Interviewer: The target is a pentapeptide repeat-containing protein from Archangiaceae, with this sequence: MKQELKNHQDWIRTSLKGCQFMGRMSGCDFGHWPEYGSDPAYQNGSITDCDFSDARLDACRFHGCDPSTLRFPRWPHFTILDPIGRSRELNSIQWPGRFGRIIIEDLHDQPPSTRALTFFAPAEAKRYDTTPEALRAVIEKFDCMIY

The starting design is a 63-residue minibinder: LIILSALMNDDNSNEFAVRFPDGAILIRFVVKGKVYVQLEKDGKSKLYEVVDGKLVEVDSVDL

Where does it sit?

Designer: Its first strand pairs with a target strand, with binder Glu15, Ala17 and Arg19 making backbone hydrogen bonds to target Arg24, Met22 and Gln20. Between them, binder Phe16 and Val18 rest against target Trp11 and its neighbours. These structures and every effect on binding are computed predictions, not measurements.

Interviewer: Each step alters the current lead, the best binder so far. What comes of p.Arg28Thr and p.Leu55Ile, in the second and fifth strands?

Designer: Predicted binding is weaker. Binder position 28 has no lasting contact either way, while Ile55 loses the light touch Leu55 has on target Leu5. The binder also moves, and the two effects can't be separated.

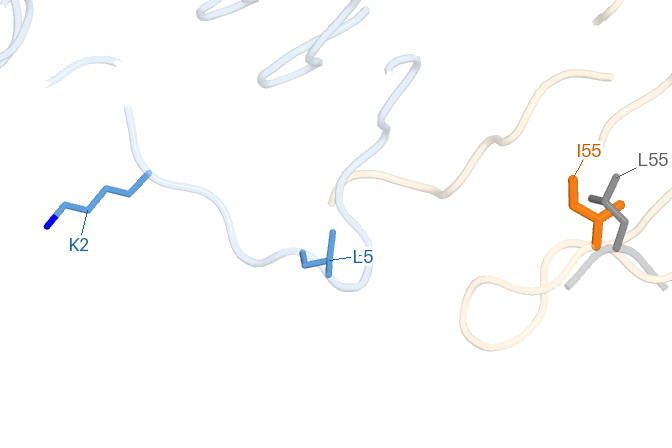
Binder p.Leu55Ile near target Lys2 and Leu5, with the old side chain gray, the new one orange and target residues blue. Throughout, dashed lines are the polar contacts of just the one model drawn; a bond that most other predictions lack is treated as absent in the text.

Interviewer: What about p.Asn14Gln, in the loop before the first strand, with p.Arg19Leu in that strand?

Designer: Predicted binding is about the same, so neither is kept. Like asparagine, Gln14 lies against target Met25 and hydrogen bonds to the backbone of target Ser26, suggesting either amide can serve. Leu19 preserves the backbone bond to target Gln20.

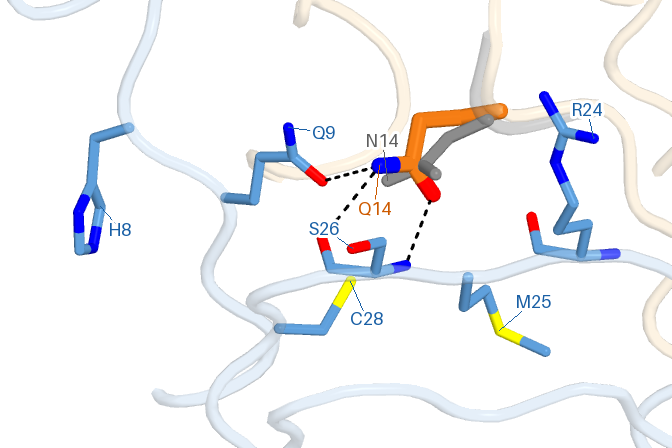
Binder p.Asn14Gln beside target Arg24, Met25 and Ser26.

Interviewer: And the strand replacements p.Val37Ile and p.Leu55Ser, with p.Gly53Trp in a loop?

Designer: They bring a predicted loss. Binder Val37 and, more faintly, Leu55 meet target Leu5, while Gly53 grazes target Lys6. None of their successors holds a contact in the shifted pose, so a small hydrophobic patch may be undone.

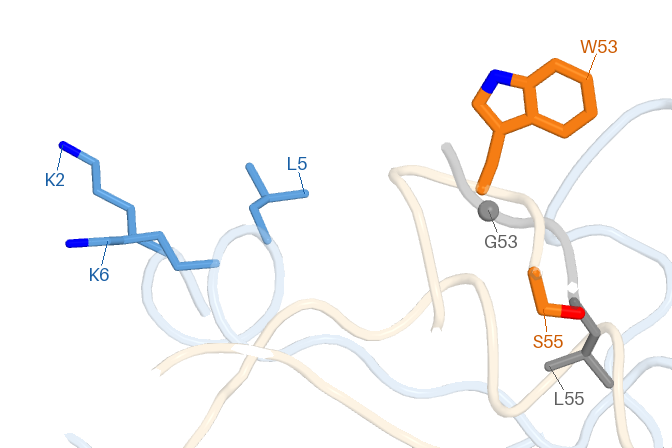
Binder p.Leu55Ser and p.Gly53Trp with target Lys2, Leu5 and Lys6.

Interviewer: How does the loop replacement p.Ser13Phe fare with p.Arg28Gln?

Designer: There is little predicted change. Binder Ser13's backbone hydrogen bond to target Arg24 gives way to glancing contacts, while Gln28 gains a hydrogen bond to target Gln9. The two may offset each other.

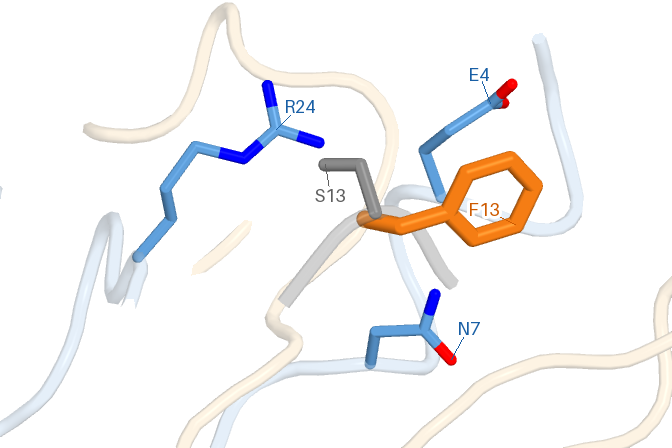
Binder p.Ser13Phe near target Glu4, Asn7 and Arg24.

Interviewer: What happens with p.Asn9Lys, in the helix, and p.Gly53Asn?

Designer: Predicted binding holds level. Binder position 9 brushes target Ser26 instead of Gln9, and position 53 brushes target Leu5 instead of Lys6. Exchanging such marginal contacts seems to matter little.

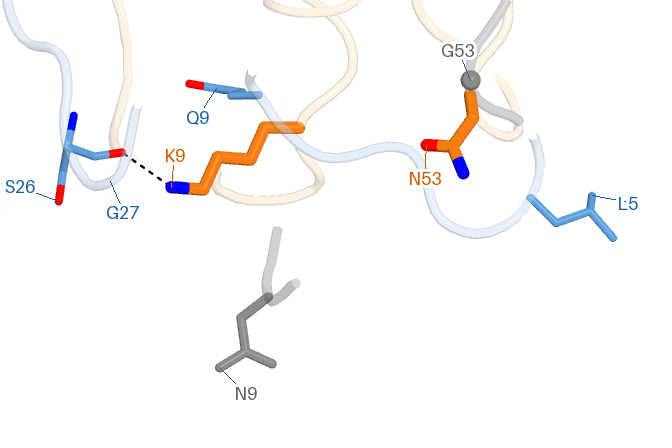
Binder p.Asn9Lys and p.Gly53Asn near target Leu5, Gln9 and Ser26, with the old binder laid onto the new pose.

Interviewer: And p.Arg19Pro with p.Arg28Tyr?

Designer: The predicted loss is large, and the binder can't be placed reliably. Arg19 normally pairs with the backbone of target Gln20. Proline lacks an amide hydrogen and fits strands poorly, so disrupted pairing is plausible, though Tyr28 may contribute.

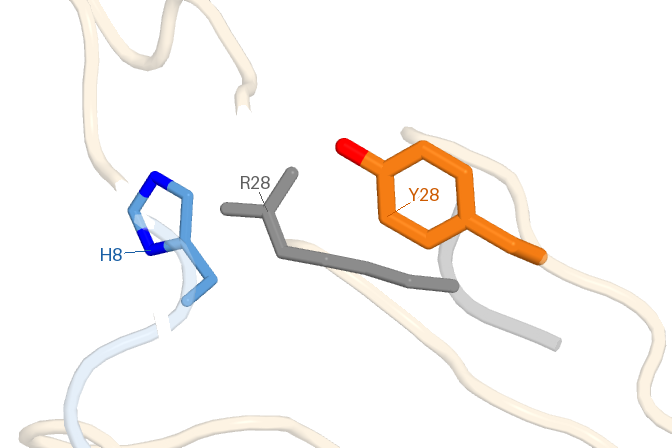
Binder p.Arg28Tyr near target His8, with the variant laid onto the earlier design's pose.

Interviewer: What about p.Asp10Ser and p.Asp11Tyr, in the loop after the helix, plus p.Val50Arg in the fourth strand?

Designer: Predicted binding is essentially unchanged. Where binder Asp11 only skims target Gln9, Tyr11 lies against target His8, Gln9 and Gly27 and hydrogen bonds to that glycine's backbone. Ser10 and Arg50 add faint touches. The contacts don't explain why this brings no benefit.

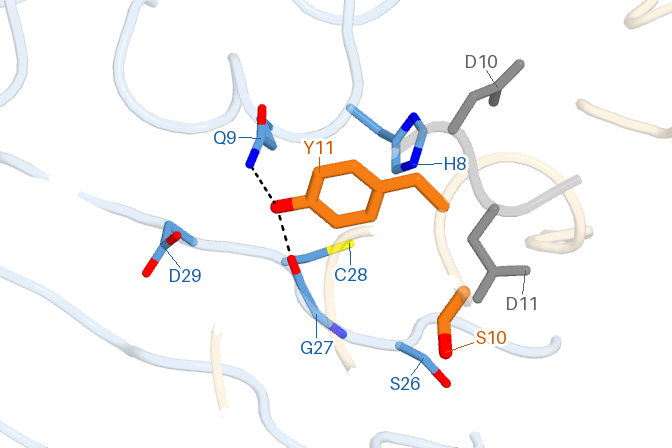
Binder p.Asp11Tyr and p.Asp10Ser with target His8, Gln9, Ser26 and Gly27.

Interviewer: How about p.Ile3Val, near the amino terminus, with p.Asp11Ser?

Designer: Neither a predicted gain nor a loss emerges. The shorter Val3 gives up Ile3's contact with target Arg61, and Ser11 just reaches target Asn7. As the pose moves, binder Ser5 gains a hydrogen bond to the backbone of target Asp10, perhaps compensating.

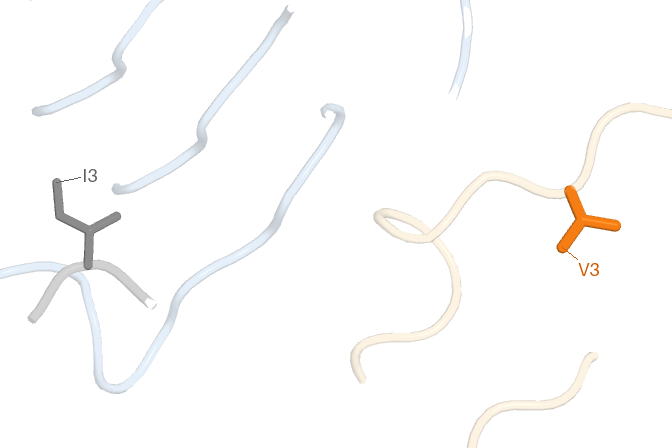
Binder p.Ile3Val, with the old binder laid onto the new pose and no target residue close enough to draw.

Interviewer: What do p.Phe16Val and p.Ala17Tyr do in the first strand?

Designer: They make predicted binding far weaker. Binder Phe16 covers target Trp11, Gly23 and Met25; valine trades Gly23 for target Phe21 and probably fills the space less well. Tyr17 keeps the backbone bond to target Met22 and leans on that residue too. Either replacement could be responsible.

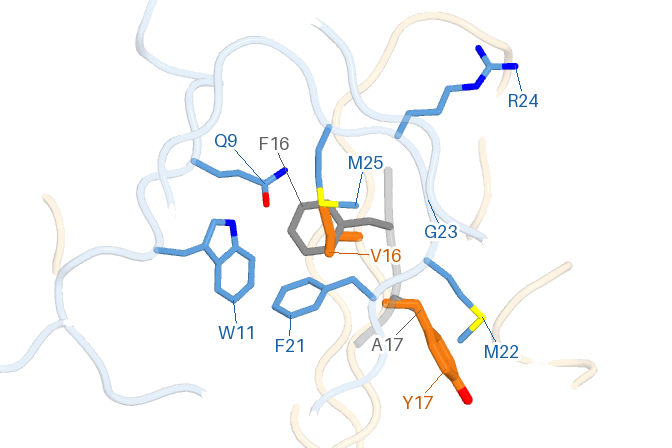
Binder p.Phe16Val and p.Ala17Tyr with target Trp11, Phe21, Met22, Gly23 and Met25.

Interviewer: And p.Phe16His with p.Arg28Asp?

Designer: That step gives a large predicted loss. His16 meets the same target residues as phenylalanine, and Asp28 hydrogen bonds to target Gln9. I infer that a smaller, polar ring suits this hydrophobic surface poorly, though the charge reversal at binder position 28 could also matter.

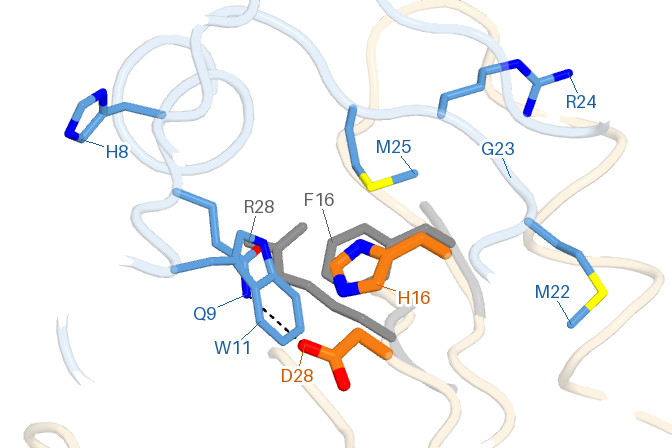
Binder p.Phe16His and p.Arg28Asp with target Gln9, Trp11, Gly23 and Met25.

Interviewer: What follows from p.Asp10Gln with p.Asp11Ser?

Designer: Predicted binding is stronger, and this becomes the current lead. The pose shifts, and Ser11 hydrogen bonds to target Gln9 through both backbone and side chain, where aspartate only grazes it. Binder position 10, previously unengaged, now brushes target Gln9, Asp10, Trp11 and Cys28. Removing negative charge near target Asp10 may help, but replacing both aspartates doesn't suffice in the Tyr11 variant, nor does Ser11 alongside Val3. The combination seems to matter.

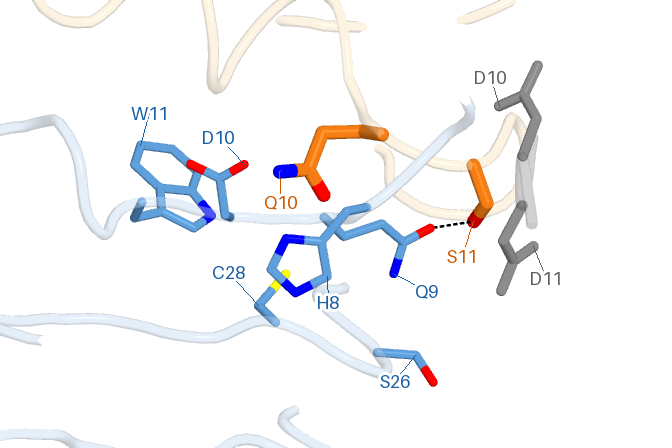
Binder p.Asp11Ser and p.Asp10Gln beside target Gln9, Asp10, Trp11 and Cys28.

Interviewer: From that lead, what about p.Asn14Ser with p.Ala17Tyr?

Designer: Predicted binding is much weaker. Ser14, perhaps too short, loses asparagine's contacts with target Met25 and Ser26. Tyr17 again keeps its backbone bond and rests on target Met22. Both steps containing it fare badly, but neither isolates it.

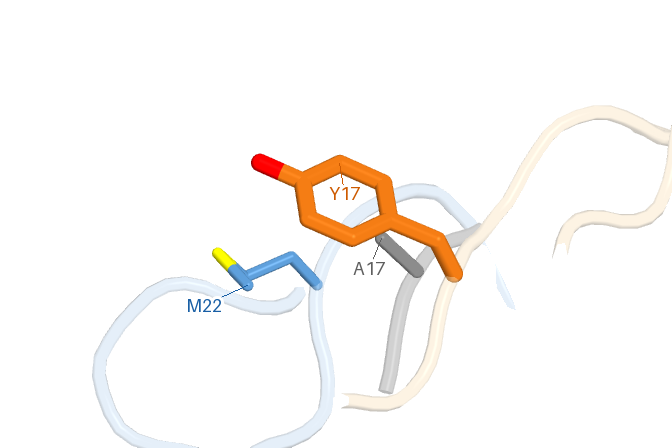
Binder p.Ala17Tyr beside target Met22.

Interviewer: And p.Ile2Ser, near the amino terminus, with p.Leu26Ile in the second strand?

Designer: The result is a predicted gain, and both are carried forward. Binder Ile2 rests against target Thr14, whereas Ser2 makes a backbone hydrogen bond to it, possibly because a small side chain lets the chain approach. Binder position 26 has no persistent contact either way, although an indirect effect is possible.

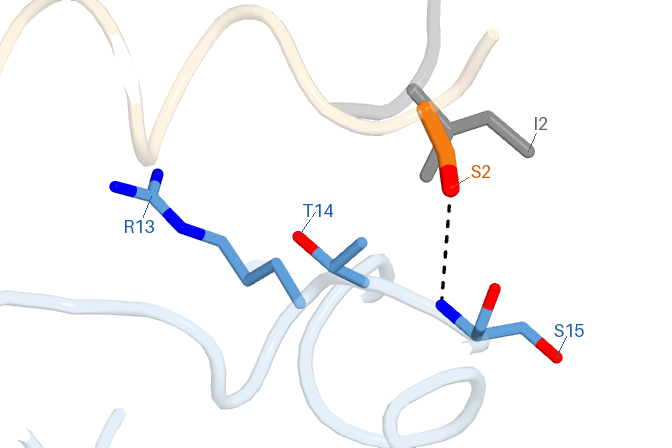
Binder p.Ile2Ser near target Arg13, Thr14 and Ser15.

Interviewer: How does p.Asn14Arg fare with p.Arg19Leu?

Designer: Predicted binding weakens sharply. Arg14 exchanges the contacts with target Met25 and Ser26 for a backbone bond to target Arg24, bringing two positive charges together. Leu19 still pairs with target Gln20 and is tolerated in the earlier step, so suspicion falls mainly on Arg14.

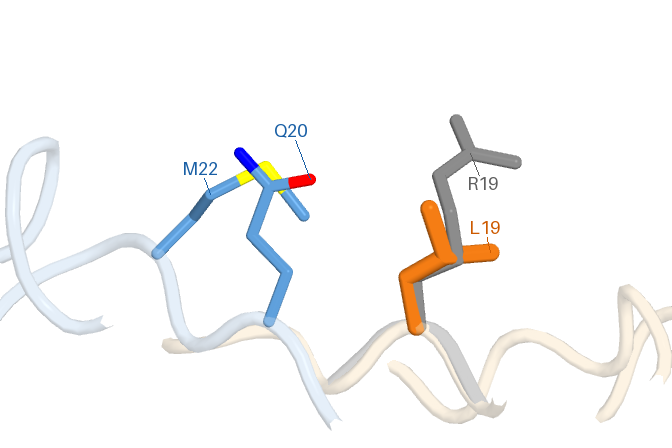
Binder p.Arg19Leu beside target Gln20 and Met22.

Interviewer: What about p.Asn14Ser with the first-strand replacements p.Val18Asn and p.Phe20Ile?

Designer: There is a large predicted loss, with no trustworthy pose to inspect. In the current lead, Val18 sits against target Trp11, Cys19 and Phe21, and Phe20 against target Cys19. Burying a polar amide there is probably costly, but Asn14 and Phe20 go at the same time.

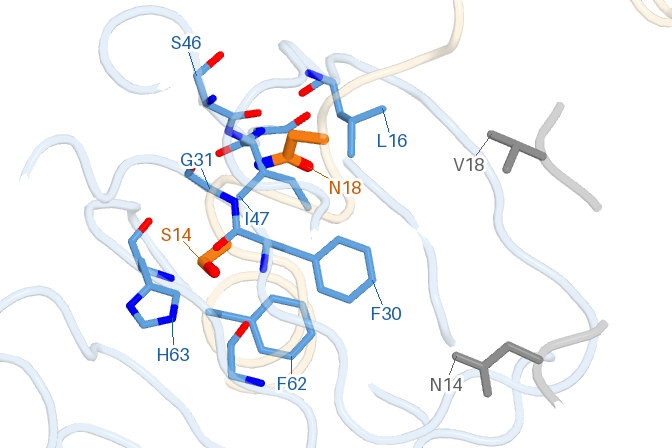
Binder p.Asn14Ser and p.Val18Asn, with the variant laid onto the earlier design's pose and target residues including Leu16, Phe30 and Phe62.

Interviewer: And the loop replacements p.Gln10Glu and p.Asn14Lys?

Designer: Together they leave predicted binding far weaker. Glu10 loses glutamine's light contacts, and binder Ser11 loses its backbone bond to target Gln9. Lys14 leaves target Met25 and Ser26 and merely grazes target Arg24. Repulsion could act at both places, from target Asp10 and Arg24 respectively.

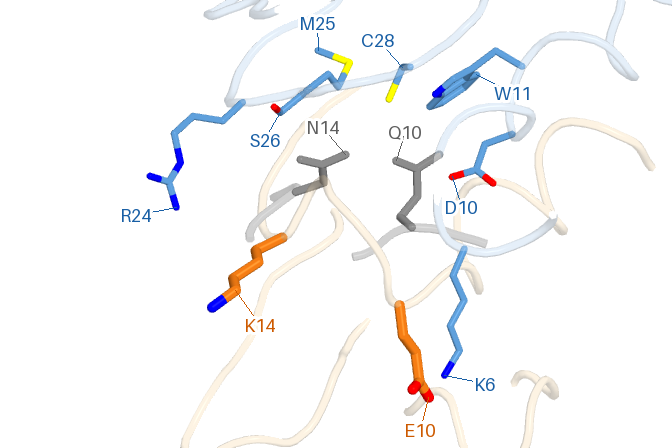
Binder p.Asn14Lys and p.Gln10Glu with target Asp10, Trp11, Arg24, Met25 and Ser26.

Interviewer: What comes of p.Ser5Asp, in the helix, with p.Phe16Tyr?

Designer: It is a predicted loss. Asp5 turns a faint contact with target Arg13 into a salt bridge, and Tyr16 keeps phenylalanine's partners, so the contacts offer no clear cause. The added hydroxyl may suit that hydrophobic surface poorly, which would agree with the histidine result.

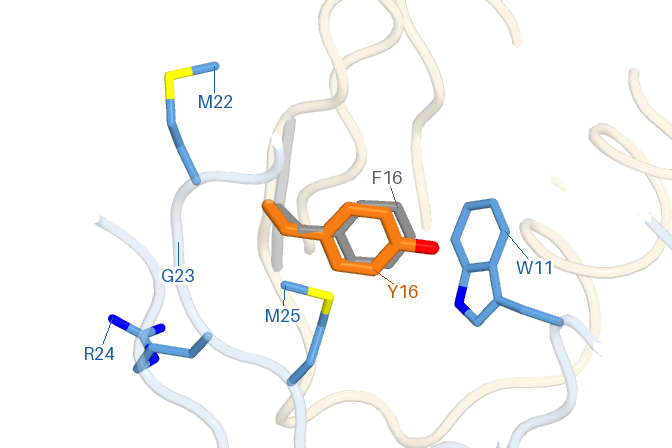
Binder p.Phe16Tyr against target Trp11, Gly23 and Met25.

Interviewer: And p.Asn9Ser in the helix, p.Val18Ile in the first strand and p.Leu63Asn at the carboxyl terminus?

Designer: Predicted binding is stronger, and all three join the current lead. Ile18 meets target Trp11, Cys19 and Phe21 as valine does, and its extra carbon may fill the space better. Ser9 remains peripheral and Asn63 has no stable contact, while binder Gln10 now rests on target Trp11 and hydrogen bonds to it. No single replacement can take the credit.

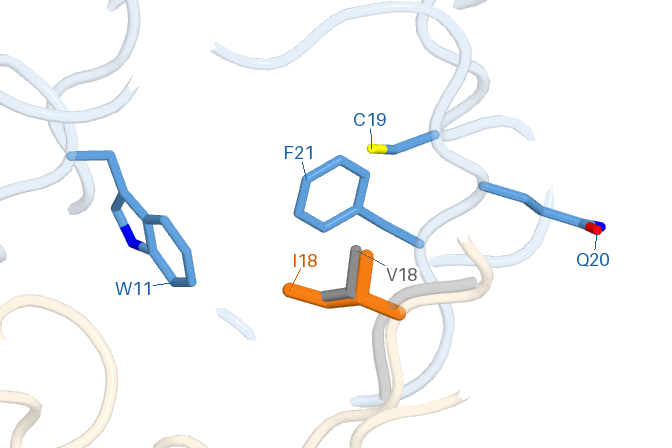
Binder p.Val18Ile against target Trp11, Cys19 and Phe21.

Interviewer: Which design is best overall?

Designer: That one, with a confidently modelled interface and far stronger predicted binding than the start. It carries p.Ile2Ser, p.Asn9Ser, p.Asp10Gln, p.Asp11Ser, p.Val18Ile, p.Leu26Ile and p.Leu63Asn.

Its sequence is: LSILSALMSQSNSNEFAIRFPDGAIIIRFVVKGKVYVQLEKDGKSKLYEVVDGKLVEVDSVDN

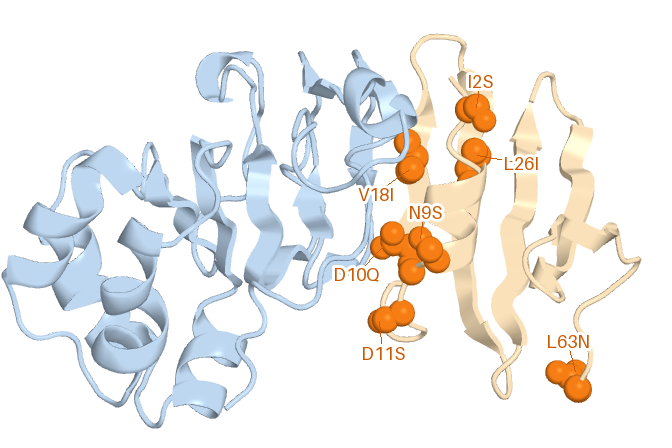
The whole final complex, with the target pale blue, the binder pale orange and side chains that differ from the start as orange spheres.

Interviewer: So what does this target want from a binder?

Designer: The predictions favor a strand whose positions 15, 17 and 19 pair with the backbone of target Arg24, Met22 and Gln20. Hydrophobic side chains alternate with these: binder Phe16 over target Trp11, Gly23 and Met25, Ile18 against target Trp11, Cys19 and Phe21, and Phe20 on target Cys19.

In the preceding loop they favor neutral, polar residues: an amide at binder position 14 for target Met25 and Ser26, Gln10 for target Trp11, and Ser11 for target Gln9. Binder Ile3 and Ala6 add nonpolar cover around target Trp11.

Because replacements come in groups, the warnings are inferences. On the binder, the predictions disfavor proline at 19, tyrosine at 17, smaller or more polar residues at 16, asparagine at 18, serine or a positive charge at 14, and a negative charge at 10.